Nanobody variants against phosphoribosyl-AMP cyclohydrolase

A lysine projects from a helix on bacterial phosphoribosyl-AMP cyclohydrolase, offering a positive charge beside a strand rich in acidic residues. The nanobody considered here is modelled across both features.

Target sequence: MNNNIKCEEGAVFSPRFDANGLIVAVVSDADTLEVLMVAYMNEQALNQTLKTGIAHYWSRSRNTLWKKGETSGNFQDIEEIRVDCDQDALWLKVKVRGSGPTCHTGRKSCFYRRMDQQKKLFFKS

Starting nanobody: EVQLVESGGGLVKPGGSLRLSCAASGFTGTDQLMAWFRQAPGKEREFVSKIARDGEIDYADSVKGRFTISRDNAKNSLYLQMNSLRAEDTAVYYCARNVLSRYVYRRIWGQGTLVTVSS

Modelled complex:
Amino acid sequence: MNNNIKCEEGAVFSPRFDANGLIVAVVSDADTLEVLMVAYMNEQALNQTLKTGIAHYWSRSRNTLWKKGETSGNFQDIEEIRVDCDQDALWLKVKVRGSGPTCHTGRKSCFYRRMDQQKKLFFKS
Amino acid sequence: EVQLVESGGGLVKPGGSLRLSCAASGFTGTDQLMAWFRQAPGKEREFVSKIARDGEIDYADSVKGRFTISRDNAKNSLYLQMNSLRAEDTAVYYCARNVLSRYVYRRIWGQGTLVTVSS
């Protein structure tokens, strides 16, 4: 209980990585706050993000560092990073260079489908 | 509060040179990154150059070989030497710093300085 208060109320940035060395990052547009994607960081990806001001993630499928936008030129410039209350999740507010897509499908956001009352997906217009 | 003030912008002919300066004050954390961005009329703000805390330097492809970023930590200042200027370099140039303090990692922006490259 007292340790939770120090984590939740203290001034120390102490991100809590999970058992696989990963922390979840929620990524939103810095201007509109629209959620663009969710990804994972390991400590290397977080350190590179802080050093470069460009979002880096850890690709679990490729088991490698992922500098978002490296191929497309649509880098994610960091405007702000917040932590959640127990510091096991990060919120990245980004500006995407070139106003280009975040999603590999060519869309601004990876959250481009909505679920309806019948649990069917339809595209967000 | 951290404040960034750019200076050195102006009107210059194609092929000319300008040196931009950015003075910083009010620091309470540590700079992780110092950078220059620019925004041309009707366009999105774009990356120009950066220096990381460890001294690593990077440039946008469009300015490599023509622009040189540098810093003077004693004067708490960042510079951009711009040579061989072209009409497409016309923009408002912004100084930026990514600062880590307490729980906040934030990018801090200056007000900008206008560079016009025109015959």

Every structure and every effect of a mutation described here is computed, not measured. Numbering runs sequentially along each chain and follows no antibody scheme. Each step mutates the reference, meaning the best binder so far.

Step 1. Binder Q32 in CDR1 grazes target L50 and K51. Binder R107 in CDR3 forms a salt bridge with target D77 and lies against E79, their backbones hydrogen-bonded. Does Q32Y+R107K leave affinity intact?

Result: Predicted affinity actually increases, and this variant becomes the reference. Y32 rests on target L50, while K107 keeps the E79 contacts without the salt bridge, and binder W109 stops packing against E79. Covering leucine with an aromatic ring may outweigh those losses, but this step cannot separate the mutations.

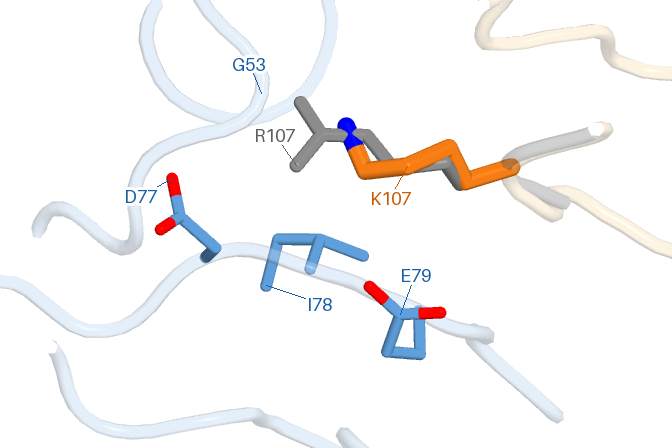
R107K near target G53, D77, I78 and E79, with the old side chain gray, the new one orange and target residues blue. Throughout, dashed lines are the polar contacts of just the one model drawn; the text goes by what most predictions agree on, which may be fewer bonds.

Step 2. In CDR3, Y103 leans on target A11 and K107 holds target E79. Quick check on Y103G+K107R: gain, loss, or wash?

Result: A predicted gain, and both mutations carry forward. G103 makes a backbone hydrogen bond with target A11, and R107 regains the D77 salt bridge. Either could help, glycine perhaps by letting the backbones approach.

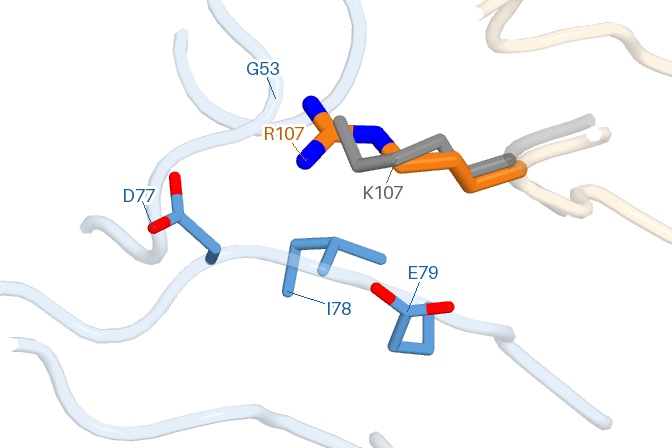
K107R with target G53, D77, I78 and E79.

Step 3. CDR1 residue L33 skims target K51, T52 and G53, and binder G103 bonds to target A11. Is L33T+G103W at least as good as the reference?

Result: No, its predicted binding falls far short. T33 contacts target T52, and W103 lies against A11 without the backbone bond. Binder N98 gains a hydrogen bond to target I78, while binder E44 leaves target G98. Losing the A11 bond may contribute.

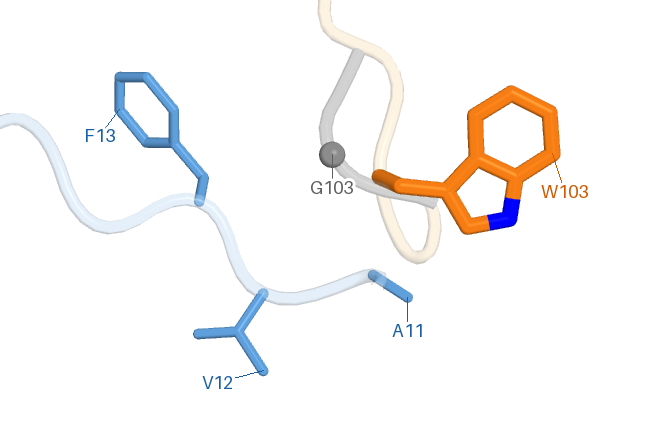
G103W with target A11, V12 and F13.

Step 4. In CDR3, R106 lies along target E80, and R107 engages D77 and E79. Does R106M+R107K preserve affinity?

Result: No, predicted affinity drops. M106 still meets target E80, but the D77 salt bridge goes, as do binder E44's contacts with target G98. Less positive charge may suit this acidic strand poorly.

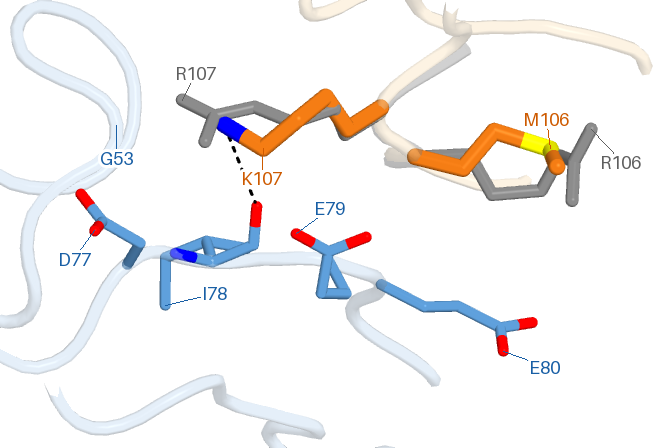
R106M+R107K with target G53, D77, I78, E79 and E80.

Step 5. CDR2 residue E56 packs and pairs its charge with target K51, as binder R107 pairs with target D77. The bar is the reference: does E56W+R107Y clear it?

Result: No, it is predicted to miss badly. The variant cannot be placed reliably, so its contacts are unknown. Replacing salt-bridging residues with uncharged rings is a plausible cause.

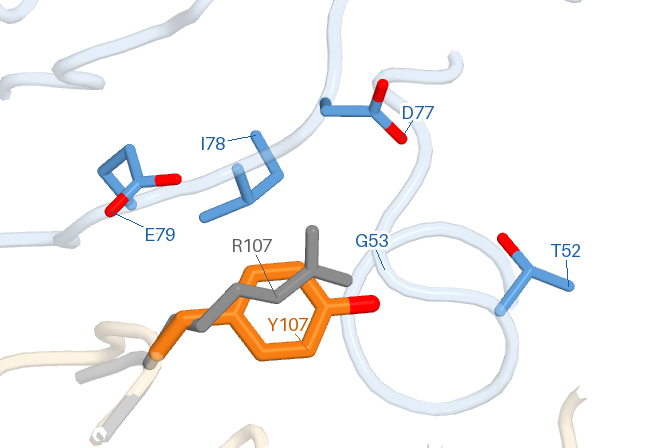
R107Y laid onto the reference pose, with target T52, G53, D77, I78 and E79.

Step 6. CDR2 residue A52 sits against target K51. Is A52L a gain, a loss, or a wash?

Result: A computed gain, giving a new reference. Binder L52 reaches both K51 and T52 on the target helix. The longer nonpolar side chain probably covers their carbon atoms better, even though packing is lost between binder E56 and target K51, and between binder L100 and target F13.

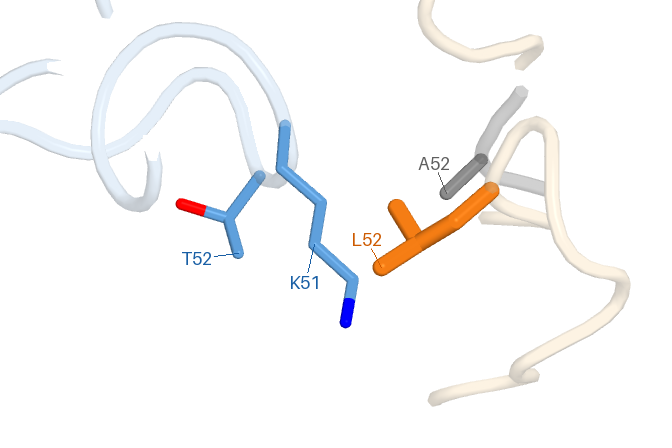
A52L with target K51 and T52.

Step 7. CDR3 residue V104 only brushes target E80. Does V104I leave affinity intact?

Result: Yes, predicted affinity is about the same, and the reference keeps valine. I104 settles against target E80, but extra hydrocarbon beside an acidic side chain seems to add little.

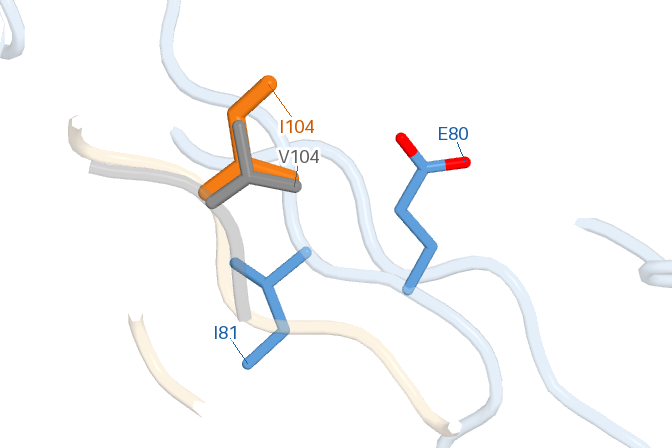
V104I with target E80 and I81.

Step 8. Binder Y32 covers target L50, and binder R107 holds target D77 and E79. Quick check on Y32N+R107N: gain, loss, or wash?

Result: A large predicted loss, with no dependable model of the complex. Short, neutral asparagine probably supplies neither the ring's surface nor arginine's reach and charge.

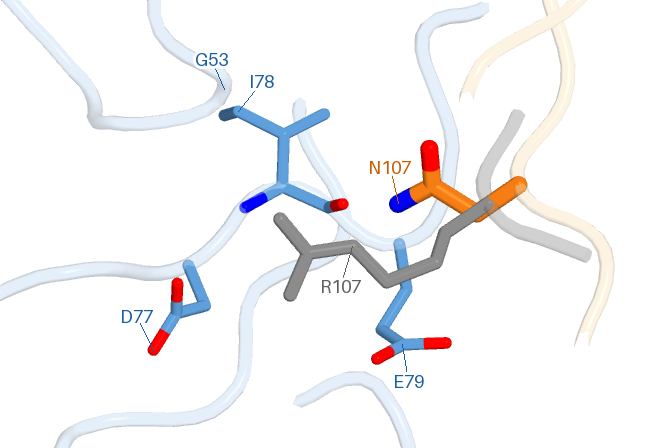
R107N laid onto the reference pose, with target G53, D77, I78 and E79.

Step 9. Binder Y32 and R106 rest on target L50 and E80, respectively. Does Y32E+R106M at least match the reference?

Result: No, modelled binding is far weaker. E32 still touches target L50, but M106 only skims E79 and E80. Binder R107 loses its salt bridge, and W109 its hydrogen bond to target E79. Both mutations make the binder more negative, which the acidic strand may disfavor.

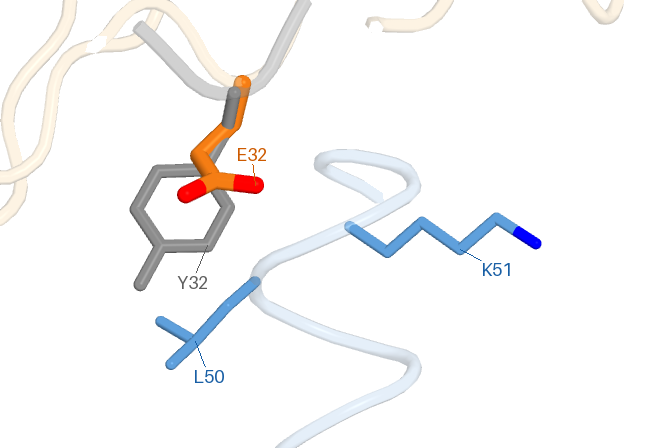
Y32E with target L50 and K51.

Step 10. In CDR3, S101 has no lasting contact with the target, while R106 lies along target E80. Does affinity survive S101D+R106M?

Result: No, predicted affinity drops sharply, and the binder's placement is uncertain. Another shift toward negative charge may be responsible, though aspartate could also disturb the loop.

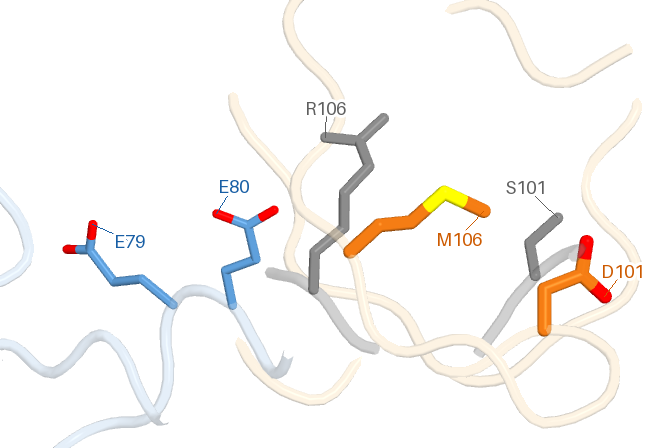
S101D+R106M with target E79 and E80.

Step 11. Binder Y32 contacts target L50, and binder G103 bonds to the backbone of target A11. Y32F+G103P: gain, loss, or wash?

Result: A predicted loss. F32 retains the L50 contact, while P103 touches A11 without the hydrogen bond. Proline lacks an amide hydrogen and stiffens the backbone, making it the likelier cause.

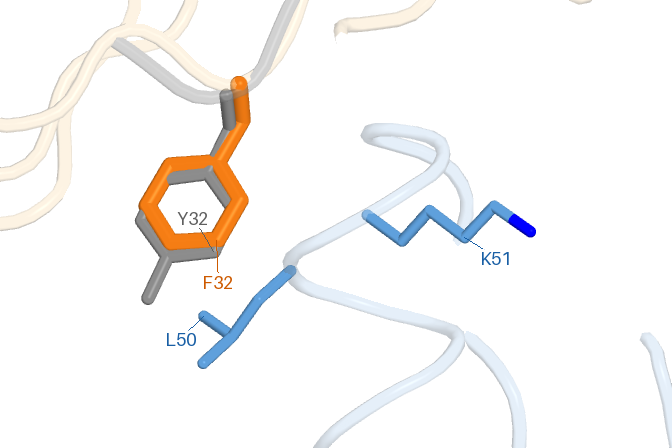
Y32F with target L50 and K51.

Step 12. Binder Y32 sits on target L50, and binder R107 spans target D77 and E79. Does Y32K+R107K measure up to the reference?

Result: No, it falls short in the prediction. K32 merely grazes target L50 and K51, and K107 keeps E79 but not D77. Lysine probably covers the leucine less well than a ring does.

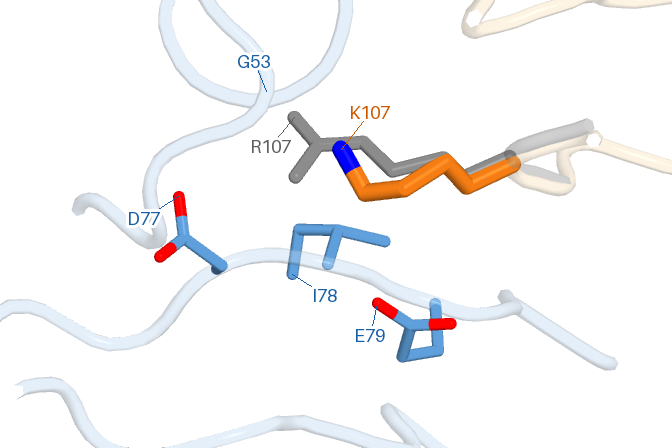
R107K with target G53, D77, I78 and E79.

Step 13. Binder R107 has its salt bridge to target D77 and its contacts with E79. Does R107K alone leave affinity intact?

Result: Yes, predicted affinity is essentially intact, and the reference stays. K107 keeps the E79 packing and backbone bond, so the salt bridge appears dispensable when a long, positive side chain remains. This points to Y32K as the cause in step 12. It also suggests, on different backgrounds, that Q32Y, Y103G and R106M drive steps 1, 2 and 4.

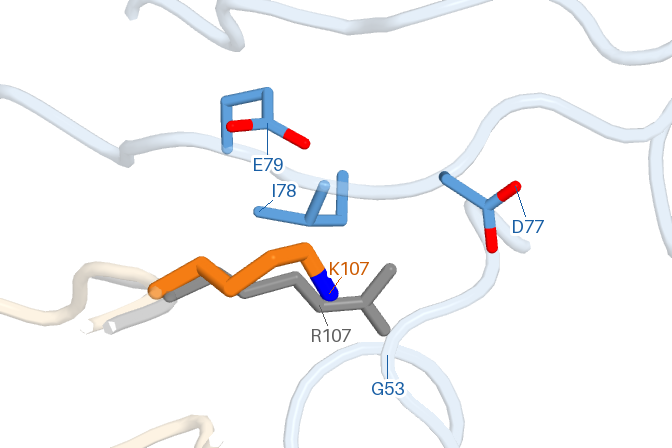
R107K beside target G53, D77, I78 and E79.

Step 14. Binder Y32 covers target L50, while the binder's K50, in CDR2, hydrogen-bonds to the backbone of target T52. Is Y32A+K50L a gain, a loss, or a wash?

Result: A large computed loss, leaving no trustworthy arrangement to inspect. Alanine removes the ring and leucine's side chain cannot donate a hydrogen bond, so either may loosen the hold on the helix.

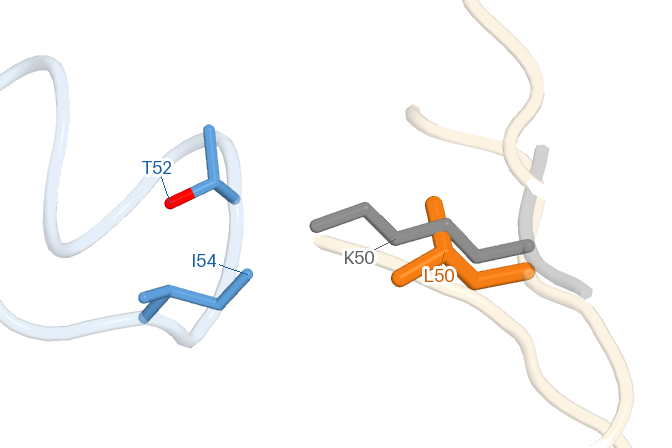
Binder K50L with target T52 and I54.

Step 15. Binder K50 bonds to target T52, and binder R107 engages target D77 and E79. Does K50V+R107Q clear the bar set by the reference?

Result: No, predicted binding falls far below it, and the binder shifts. V50 makes no stable contact, and Q107 hardly reaches target I78 and E79. Framework residues E44 and W109 lose their hydrogen bonds to target S99 and E79. Weakening the helix and strand contacts together may explain the movement.

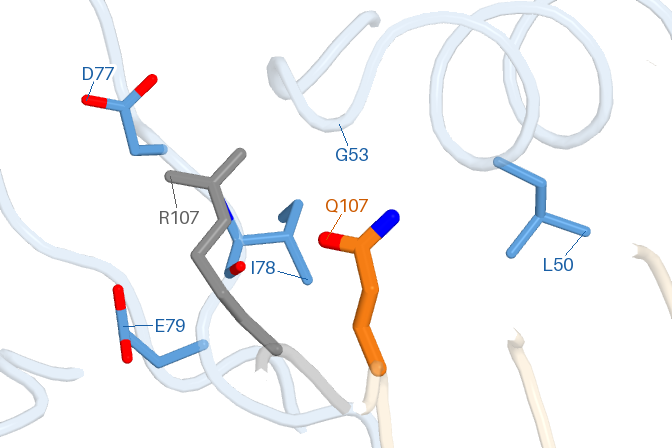
R107Q with target L50, G53, D77, I78 and E79.

Step 16. Binder V104 lightly touches target E80, and binder R107 holds target D77 and E79. Does V104N+R107F preserve affinity?

Result: No, expected affinity drops steeply, and the complex is too uncertain to assign contacts. Lost charge beside the acidic strand is a possible cause, though V104N may contribute.

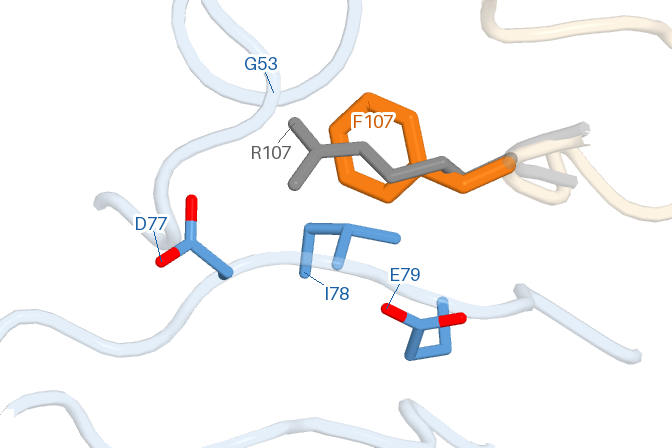
R107F laid onto the reference pose, with target G53, D77, I78 and E79.

Step 17. Binder Y32 meets target L50, and binder R107 meets target D77 and E79. Quick check on Y32F+R107K: gain, loss, or wash?

Result: A predicted wash, so the reference stands. F32 stays on target L50 and K107 on E79, without the D77 salt bridge. The tyrosine hydroxyl seems unnecessary, which strengthens the case against G103P in step 11.

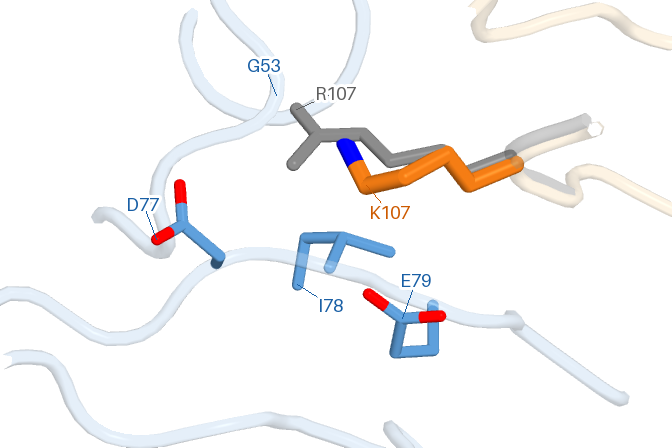
R107K near target G53, D77, I78 and E79.

Step 18. Binder R107 pairs with target D77 and runs along E79. Is R107F alone at least as good as the reference?

Result: No, predicted binding is far weaker, and no reliable placement emerges. This mutation alone could account for step 16. A rigid, uncharged ring apparently cannot replace a flexible, positive side chain here.

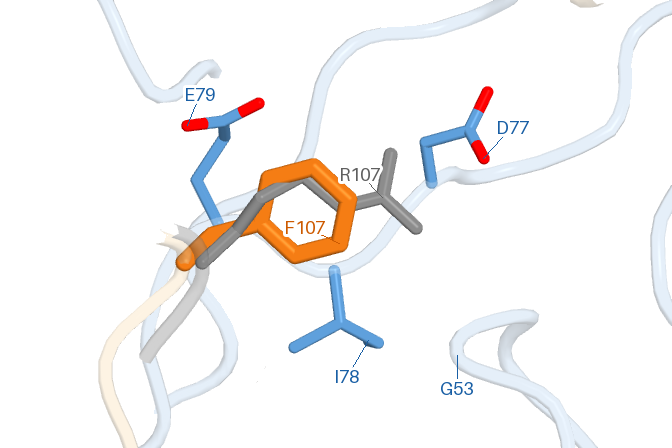
R107F overlaid on the reference pose, with target G53, D77, I78 and E79.

The best design overall is the reference from step 6, carrying Q32Y+A52L+Y103G. It is predicted to bind far better than the start, with moderate confidence in its modelled interface.

Final nanobody: EVQLVESGGGLVKPGGSLRLSCAASGFTGTDYLMAWFRQAPGKEREFVSKILRDGEIDYADSVKGRFTISRDNAKNSLYLQMNSLRAEDTAVYYCARNVLSRGVYRRIWGQGTLVTVSS

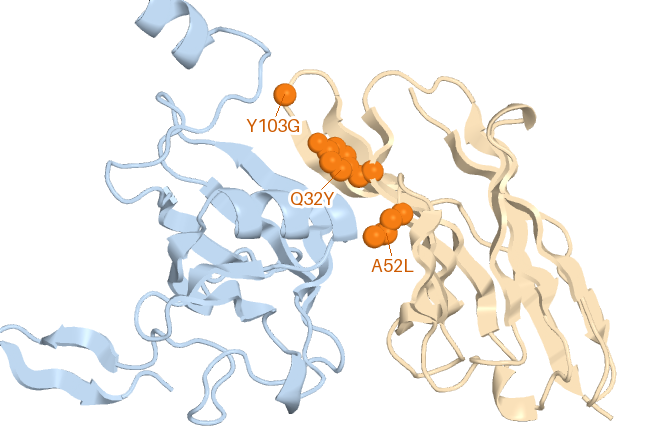
The whole final complex, with the target pale blue, the binder pale orange and side chains that differ from the start as orange spheres.

Along the target's acidic strand, the predictions favor long, positive side chains: arginine or lysine at binder position 107, and arginine over methionine at 106. At the helix, they favor tyrosine or phenylalanine at binder position 32 against target L50, and leucine at 52 against target K51 and T52. Glycine is preferred at 103, where it bonds to target A11. Binder K50 also seems worth keeping, although it changes only alongside other mutations.

Other modelled contacts remain untested. Binder Y105 links target L50, I78 and I81, binder D54 and E56 pair with target K51 (E56 is never mutated alone), and framework E44, F47 and W109 meet target S99, R97 and E79, respectively. The predictions argue against uncharged replacements at 107 and, from paired mutations, against losing the ring at 32, placing bulky residues or proline at 103, and making the binder more negative near the strand.